# Side-chain replacements in a minibinder against a Micromonospora DUF7674 protein

A binder to this site on the DUF7674 domain-containing protein from Micromonospora had to cope with mixed chemistry. The largely helical surface carried aromatic and aliphatic side chains among acidic and basic ones, and covering the greasy groups risked cutting the charged ones off from water without supplying a partner.

Target sequence: MLAAKDAAEVRRWTSNPSAADADEGDAEDPPLLLRLSHLAGALTEHVDDMPASERVAFFGILDAVLADGDQSERDAVATGFLESMMAAADRGFDLRRVWHELGPRAQRYCRDWNAFTGVRSPDFMRPA

Starting minibinder, 78 residues: MKKLPLSELIDYYNELIAIKKKLEAIGDEESERLITKVNRVINAIENAIKNGIEIDAEFLELAVLKVRLMYRHILAER

Here is the predicted structure of the unmutated complex.
């Protein structure tokens, strides 16, 4: 079951794309990289608990951060979210469930991560 | 593409192995996710050493720095 905290985190991103570096309740929040890592684990574990339209909106924001974010934000998306999503796939998550919902920059990062680590990207991950 | 000397590859490898062992002792879900990332980097280094494949030094250095960052955070929560 997707926890209410995790659903709220996704909605925070989709409602305010700047929320990742905003001032709201910042004193006790974990770093962005770790928040996105946790979210990737929760989302992949409970992928059916969120409508595809919300996933697509969230992934679109991640791709926008990969394009226009500062280094810390780009690292949080790449290493925090995307590498954690790929780790979930290594542990049994069916990446096909979300692959075509990811933006092109996220897709390219996942392929580059596979190439760097010596993992063959399956056909569904390859560009047209 | 910059090359790394074998001694540096071995140093990174040993560091990642040590981090992995510490994470295994913690055993929580966050540690297990990091172990999976660490294993991918370890496998890349092993493949480079075993098969003579050149590894992208800048990518490896960045990957190790990111592992260190995540590892330090996990330790700080303990």
């Amino acid at each position: 079951m997707l926890a209410a905290k995790d659903a709220a985190e996704v909605r925070r991103w989709t409602s305010n794309p700047s929320a990742a570096d905003a001032d709201e309740g910042d004193a006790e929040d974990p770093p962005l990289l770790l928040r996105l890592s946790h979210l990737a684990g929760a989302l992949t574990e409970h992928v059916d608990d969120m409508p595809a339209s919300e996933r697509v909106a969230f992934f679109g924001i991640l791709d926008a951060v990969l394009a226009d974010g500062d280094q810390s934000e780009r690292d949080a998306v790449a290493t925090g979210f995307l590498e954690s999503m790929m780790a979930a796939a290594d542990r049994g998550f069916d990446l096909r469930r979300v692959w075509h919902e990811l933006g092109p920059r996220a897709q390219r990062y996942c392929r580059d991560w596979n190439a760097f680590t010596g993992v063959r990207s399956p056909d569904f991950m390859r560009p047209a | 593409m910059k090359k790394l000397p074998l001694s540096e590859l071995i140093d990174y490898y040993n560091e990642l192995i040590a981090i992995k062992k510490k994470l295994e002792a913690i055993g929580d879900e966050e540690s297990e996710r990091l172990i999976t990332k660490v294993n991918r980097v370890i496998n890349a280094i092993e493949n480079a050493i075993k098969n003579g494949i050149e590894i992208d030094a800048e990518f490896l250095e960045l990957a190790v720095l990111k592992v260190r960052l995540m590892y330090r955070h996990i330790l700080a929560e303990r």

All structures and binding changes here were computed, and none was measured. The starting design could not be placed reliably on the target. Each round altered the parent sequence, meaning the best design up to that point.

Round 1. Arg40Asp, in the binder's second helix, underperformed in silico. A long positive side chain became a short negative one, but neither design had a dependable pose, so no contact could explain the loss. Arg40 stayed.

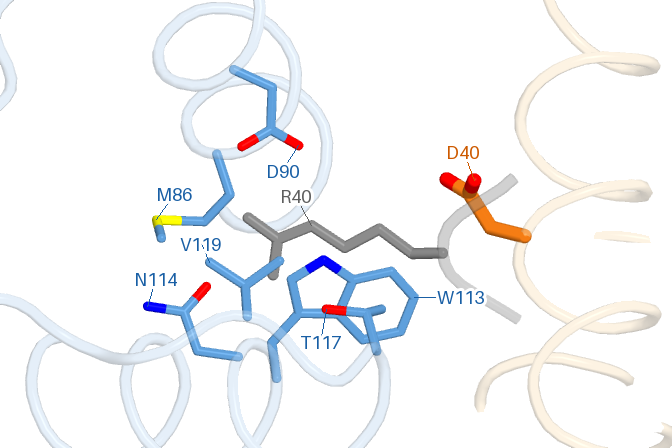
Arg40Asp, with the old side chain gray, the new one orange and target residues, including Asp90, Trp113 and Asn114, blue. The close-ups each come from a single predicted structure, whose polar contacts are dashed; the text counts only contacts that most of the models share.

Round 2. His73Glu, in the third helix, left computed binding about the same. The glutamate lay against target Pro31 and Leu34, whereas the histidine's position had been uncertain. These contacts brought no evident advantage, and the replacement was not kept.

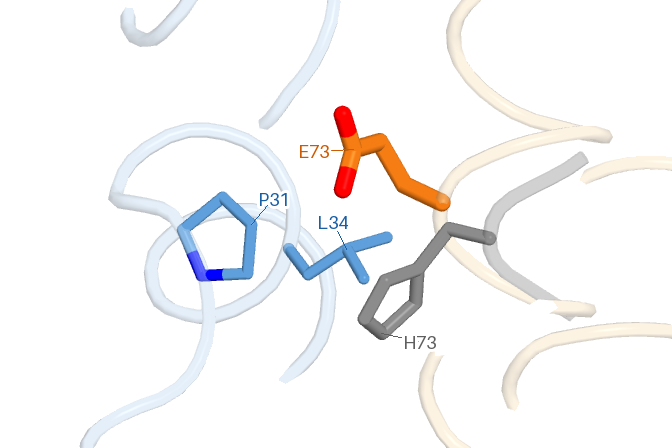
His73Glu beside target Pro31 and Leu34.

Round 3. Thr36Glu was predicted to be harmful. It added length and negative charge to the second helix, but with neither version reliably docked, the cause remained unclear. The parent sequence kept its threonine.

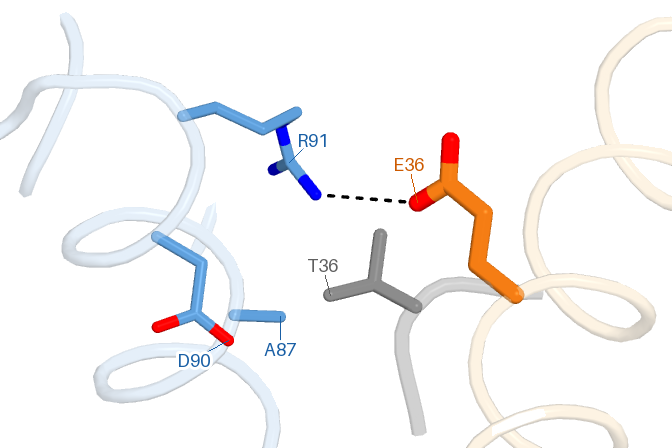
Thr36Glu with target Ala87, Asp90 and Arg91.

Round 4. Phe59Arg outperformed the parent sequence in silico and was carried forward. The binder now took up a defined pose, with this third-helix arginine resting on target Phe116. Arginine can lie along an aromatic ring while its charged tip stays hydrated, which may have suited this spot.

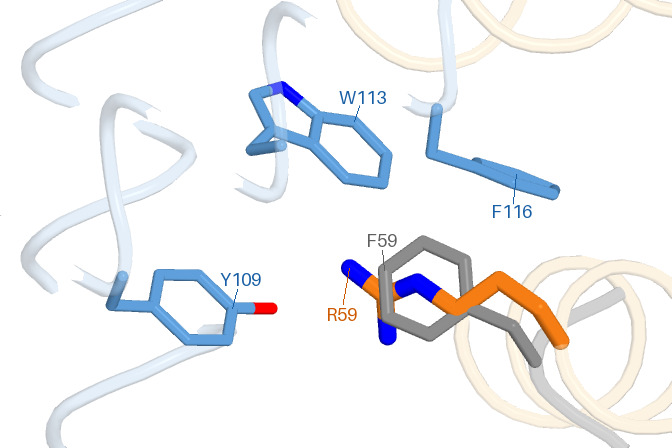
Phe59Arg near target Tyr109, Trp113 and Phe116.

Round 5. Asn43Leu was predicted to be harmless but no improvement. The second-helix asparagine had hydrogen-bonded to the backbone of target Thr117, while leucine only grazed Thr117 and Val119. That bond was apparently dispensable, though Asn43 was retained.

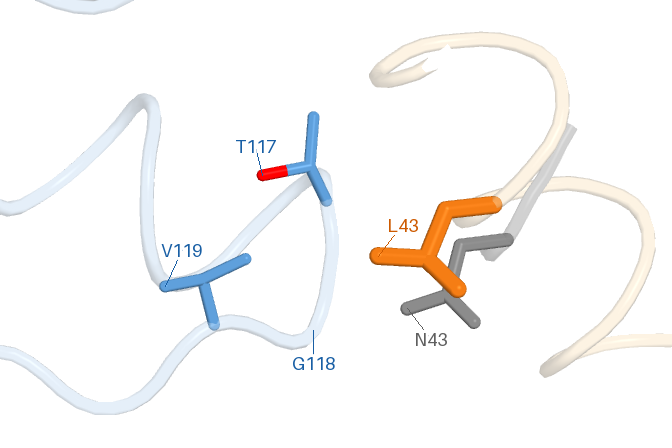
Asn43Leu next to target Thr117, Gly118 and Val119.

Round 6. With Glu30Asp, computed binding hardly moved. The second-helix glutamate had no lasting contact, and the shorter aspartate merely brushed target His38, as might be expected of a peripheral position. Binder Arg59 also gained contact with target Asp112, but the parent sequence stood.

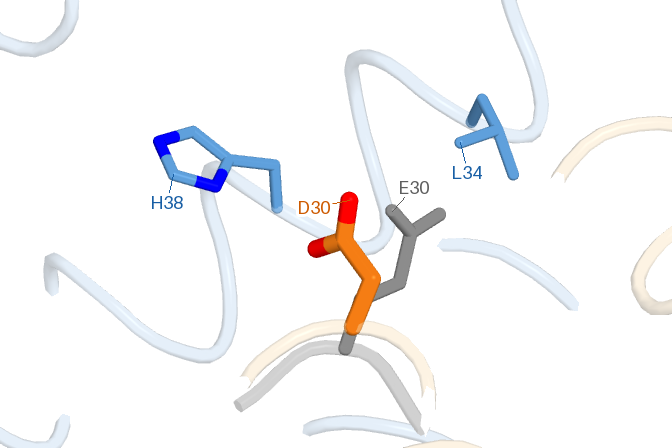
Glu30Asp with target Leu34 and His38.

Round 7. Asn47Met + His73Glu was predicted to boost binding, and both replacements entered the parent sequence. In the second helix, Met47 reached target Gly118, where asparagine had made no stable contact. Binder position 73 traded packing on target Leu34 for a hydrogen bond to His38. Elsewhere, binder Glu29 formed a salt bridge with target Arg91, binder Arg33 leaned on that same arginine, and binder Ala44 met target Phe116. His73Glu alone had been neutral, but on a different parent, so neither replacement could be given sole credit.

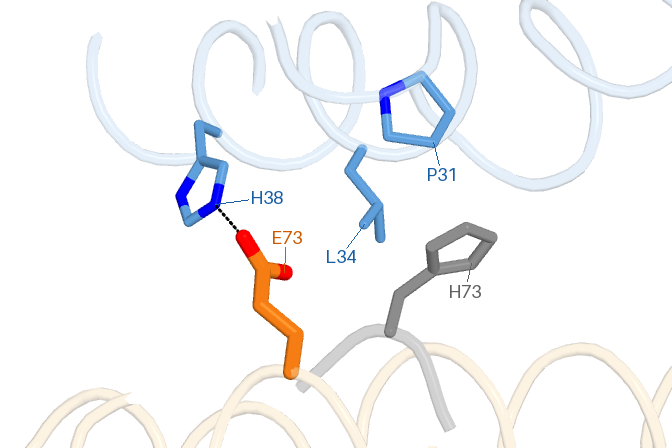
His73Glu with target Pro31, Leu34 and His38.

Round 8. Arg40Glu + Arg59Glu sent computed binding sharply down and was discarded. Binder Arg40 had formed a salt bridge with target Asp90, hydrogen-bonded to Asn114 and Thr117, and packed against Trp113, Thr117 and Val119. Binder Arg59 had bonded to the backbone of target Asp112 and lain against that residue and Phe116. The variant had no reliable pose. Glutamates probably could not replace these hydrogen-bond donors and were repelled by the target's aspartates, although the two effects were not separated.

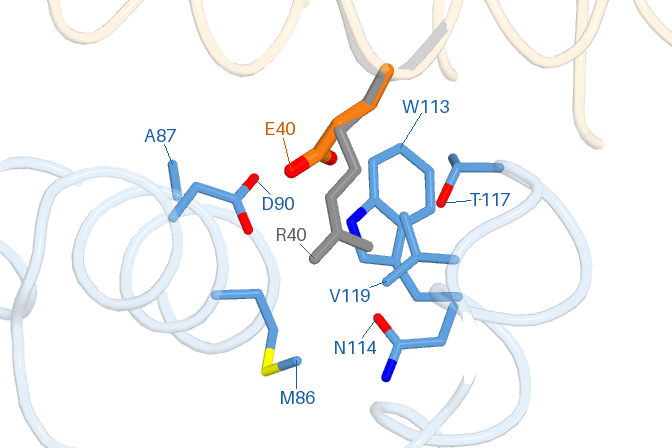
Arg40Glu laid onto the parent's pose, with target Asp90, Trp113, Asn114 and Thr117.

Round 9. Thr36Ser made no appreciable difference in silico and was not adopted. Threonine had touched target Ala87, Asp90 and Arg91, while serine, lacking the methyl group, reached only Ala87. The extra packing seemed to contribute little.

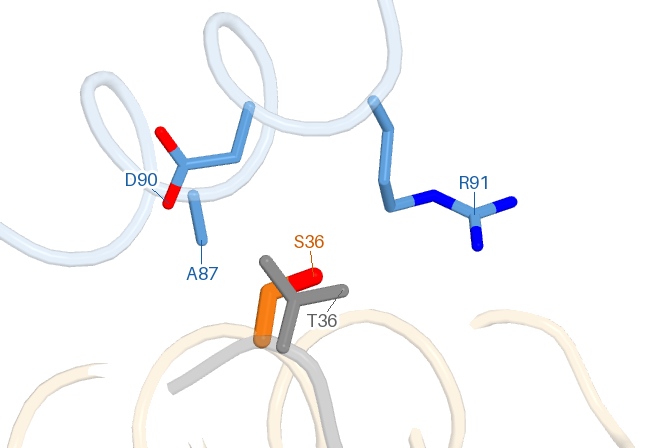
Thr36Ser beside target Ala87, Asp90 and Arg91.

Round 10. Arg40Tyr was predicted to diminish binding greatly, so arginine stayed. The binder lost its defined pose, this time through a single replacement. Tyrosine offered bulk and a hydroxyl, but presumably could not reproduce the charge pairing with target Asp90 together with the hydrogen bonds to Asn114 and Thr117. Aspartate's poor showing in round 1 fitted the same reading.

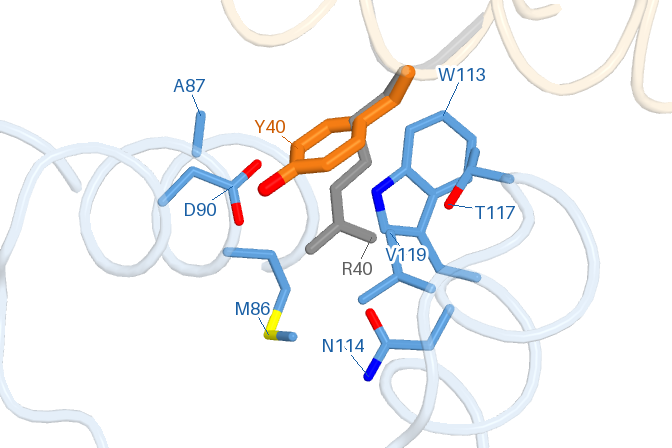
Arg40Tyr laid onto the parent's pose, among target Asp90, Trp113, Asn114 and Val119.

Round 11. Computed binding held level with Leu69Met. The third-helix leucine had rested on target Leu34, and the more flexible methionine touched Pro31 as well. Either nonpolar side chain appeared adequate for this patch, and leucine remained.

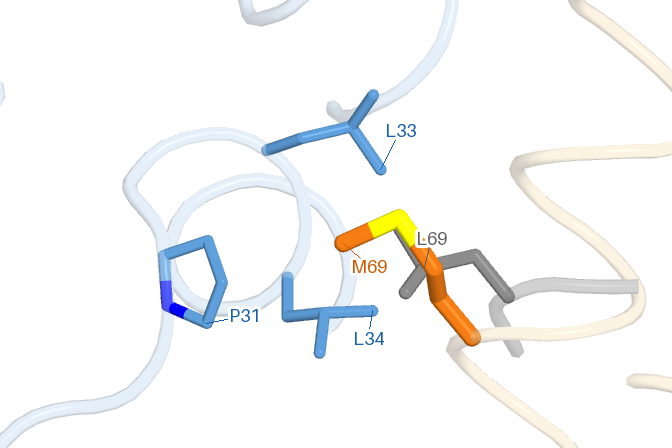
Leu69Met near target Pro31, Leu33 and Leu34.

Round 12. Ala44Met + Glu73Asp underperformed by a wide margin in silico and was dropped. Second-helix Ala44 had sat against target Phe116, and binder Glu73 had hydrogen-bonded to target His38; the variant could not be docked with confidence. Methionine may have crowded a close approach, or aspartate may have fallen short of the histidine, but neither was tested alone.

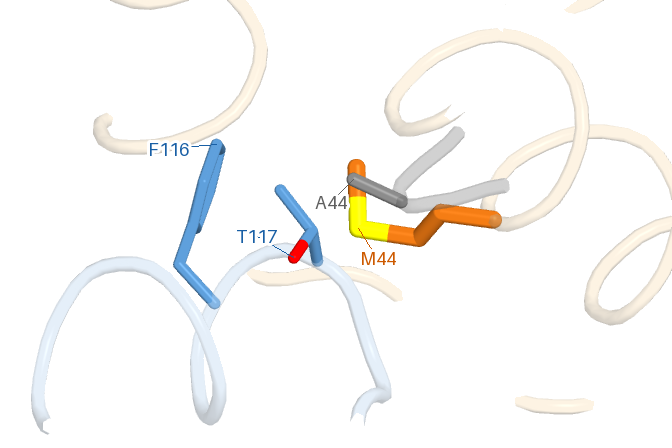
Ala44Met with target Phe116 and Thr117.

Round 13. Ile42Leu + Arg59Met was predicted to be harmful and was not kept. Neither side chain at position 42, in the second helix, steadily touched the target. Met59 packed against target Tyr109 and Phe116 but gave up the hydrogen bond to the Asp112 backbone, and binder Met47 lost contact with target Gly118. The cost could have come from these losses or from altered packing within the binder.

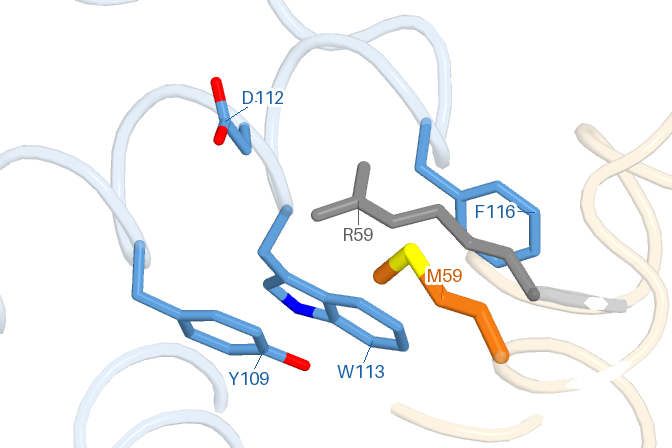
Arg59Met among target Tyr109, Asp112, Trp113 and Phe116.

Round 14. With Lys37Tyr, computed binding went up sharply, and the variant became the parent sequence. The second-helix lysine had formed a salt bridge with target Glu83. Tyrosine hydrogen-bonded to that glutamate while packing against it, Ala87 and Trp113, so the ring probably buried more surface without abandoning the polar partner. Binder Arg59 also shifted its packing from target Asp112 to Trp113, and binder Lys66 gained a hydrogen bond to target Ser37.

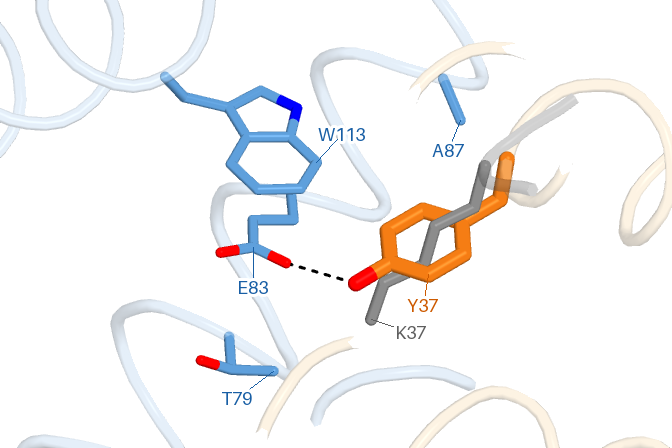
Lys37Tyr with target Thr79, Glu83, Ala87 and Trp113.

Round 15. Glu29Arg + Arg59Met roughly matched the parent sequence in silico and was set aside. Second-helix position 29 lost its salt bridge to target Arg91, and Met59 lay against target Tyr109, Trp113 and Phe116 without arginine's backbone hydrogen bond. Binder Arg33 gained a salt bridge to target Glu45 and a backbone hydrogen bond with Arg91, though close to that residue's like charge, while binder Tyr37 left target Ala87. Gains may have offset losses, and arginine at 59 was evidently not essential in this setting.

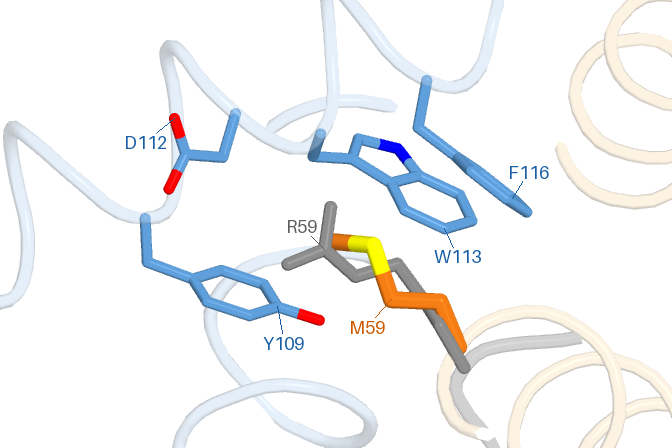
Arg59Met beside target Tyr109, Asp112, Trp113 and Phe116.

Round 16. Ala63Ser was predicted to be neither helpful nor harmful, so alanine stayed. This third-helix residue had just skimmed target Trp113, whereas serine hydrogen-bonded to target Glu83. Binder Lys66 meanwhile lost contact with target Leu33. The new bond perhaps only repaid the cost of removing water from the hydroxyl.

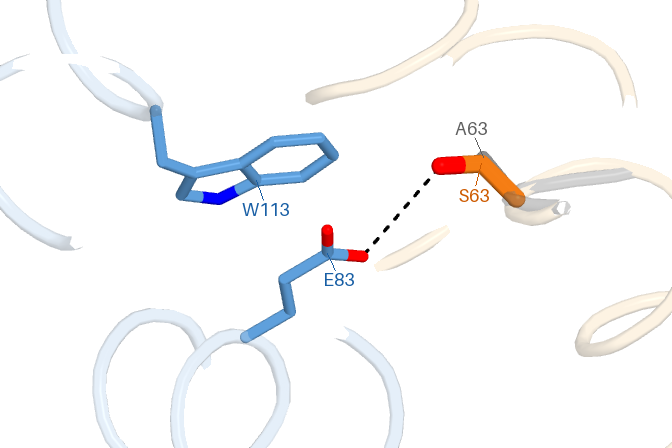
Ala63Ser near target Glu83 and Trp113.

Round 17. Glu29Lys left computed binding essentially unchanged and was not carried forward. The charge reversal exchanged a salt bridge with target Arg91 for one with target Glu45, and binder Arg33 and Tyr37 changed contacts as in round 15. With partners of both signs in reach, this position seemed to accept either charge.

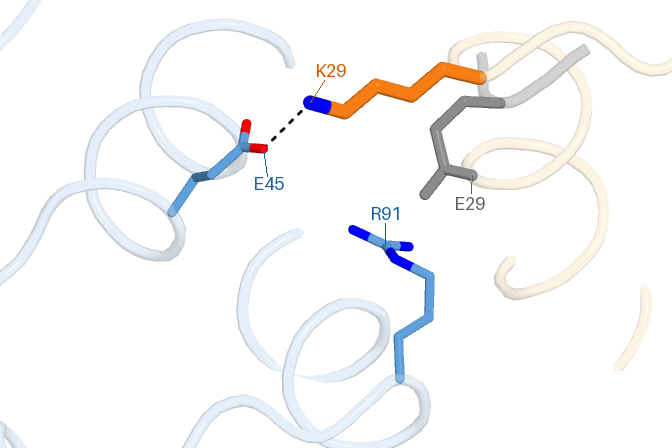
Glu29Lys with target Glu45 and Arg91.

The best design overall came from round 14. It carried Lys37Tyr + Asn47Met + Phe59Arg + His73Glu, far outperformed the start in silico and had a confidently predicted interface.

Final sequence: MKKLPLSELIDYYNELIAIKKKLEAIGDEESERLITYVNRVINAIEMAIKNGIEIDAERLELAVLKVRLMYREILAER

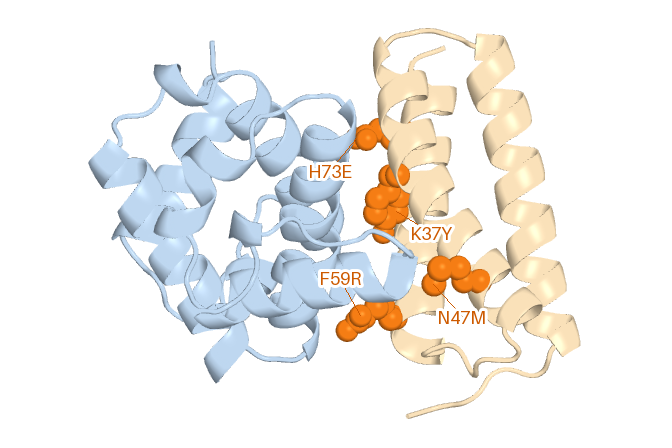
The final complex, with the target pale blue, the binder pale orange and side chains that differ from the start as orange spheres.

The predictions favored a binder whose second helix combined packing and polar bonding in the same side chains. The clearest cases were Arg40, paired with target Asp90 and bonded to Asn114 and Thr117, and Tyr37, bonded to target Glu83, with both lying against target Trp113. At binder position 59, facing target Trp113 and Phe116, arginine was preferred to phenylalanine, while methionine gave mixed results in combinations. Binder Met47 and Glu73 were favored as a pair. In the binder's third helix, nonpolar Leu69 and Met70 covered target Leu34, and Lys66 bonded to target Ser37, Ser84 and nearby backbone, although positions 66 and 70 were never varied.

The predictions disfavored an acid or tyrosine at binder position 40, glutamate at 36 in the starting design, and a bulkier residue at 44 combined with a shorter acid at 73. Binder positions 29, 30, 43, 63 and 69 tolerated the replacements tried, but a new contact at any of them was not enough to raise computed binding.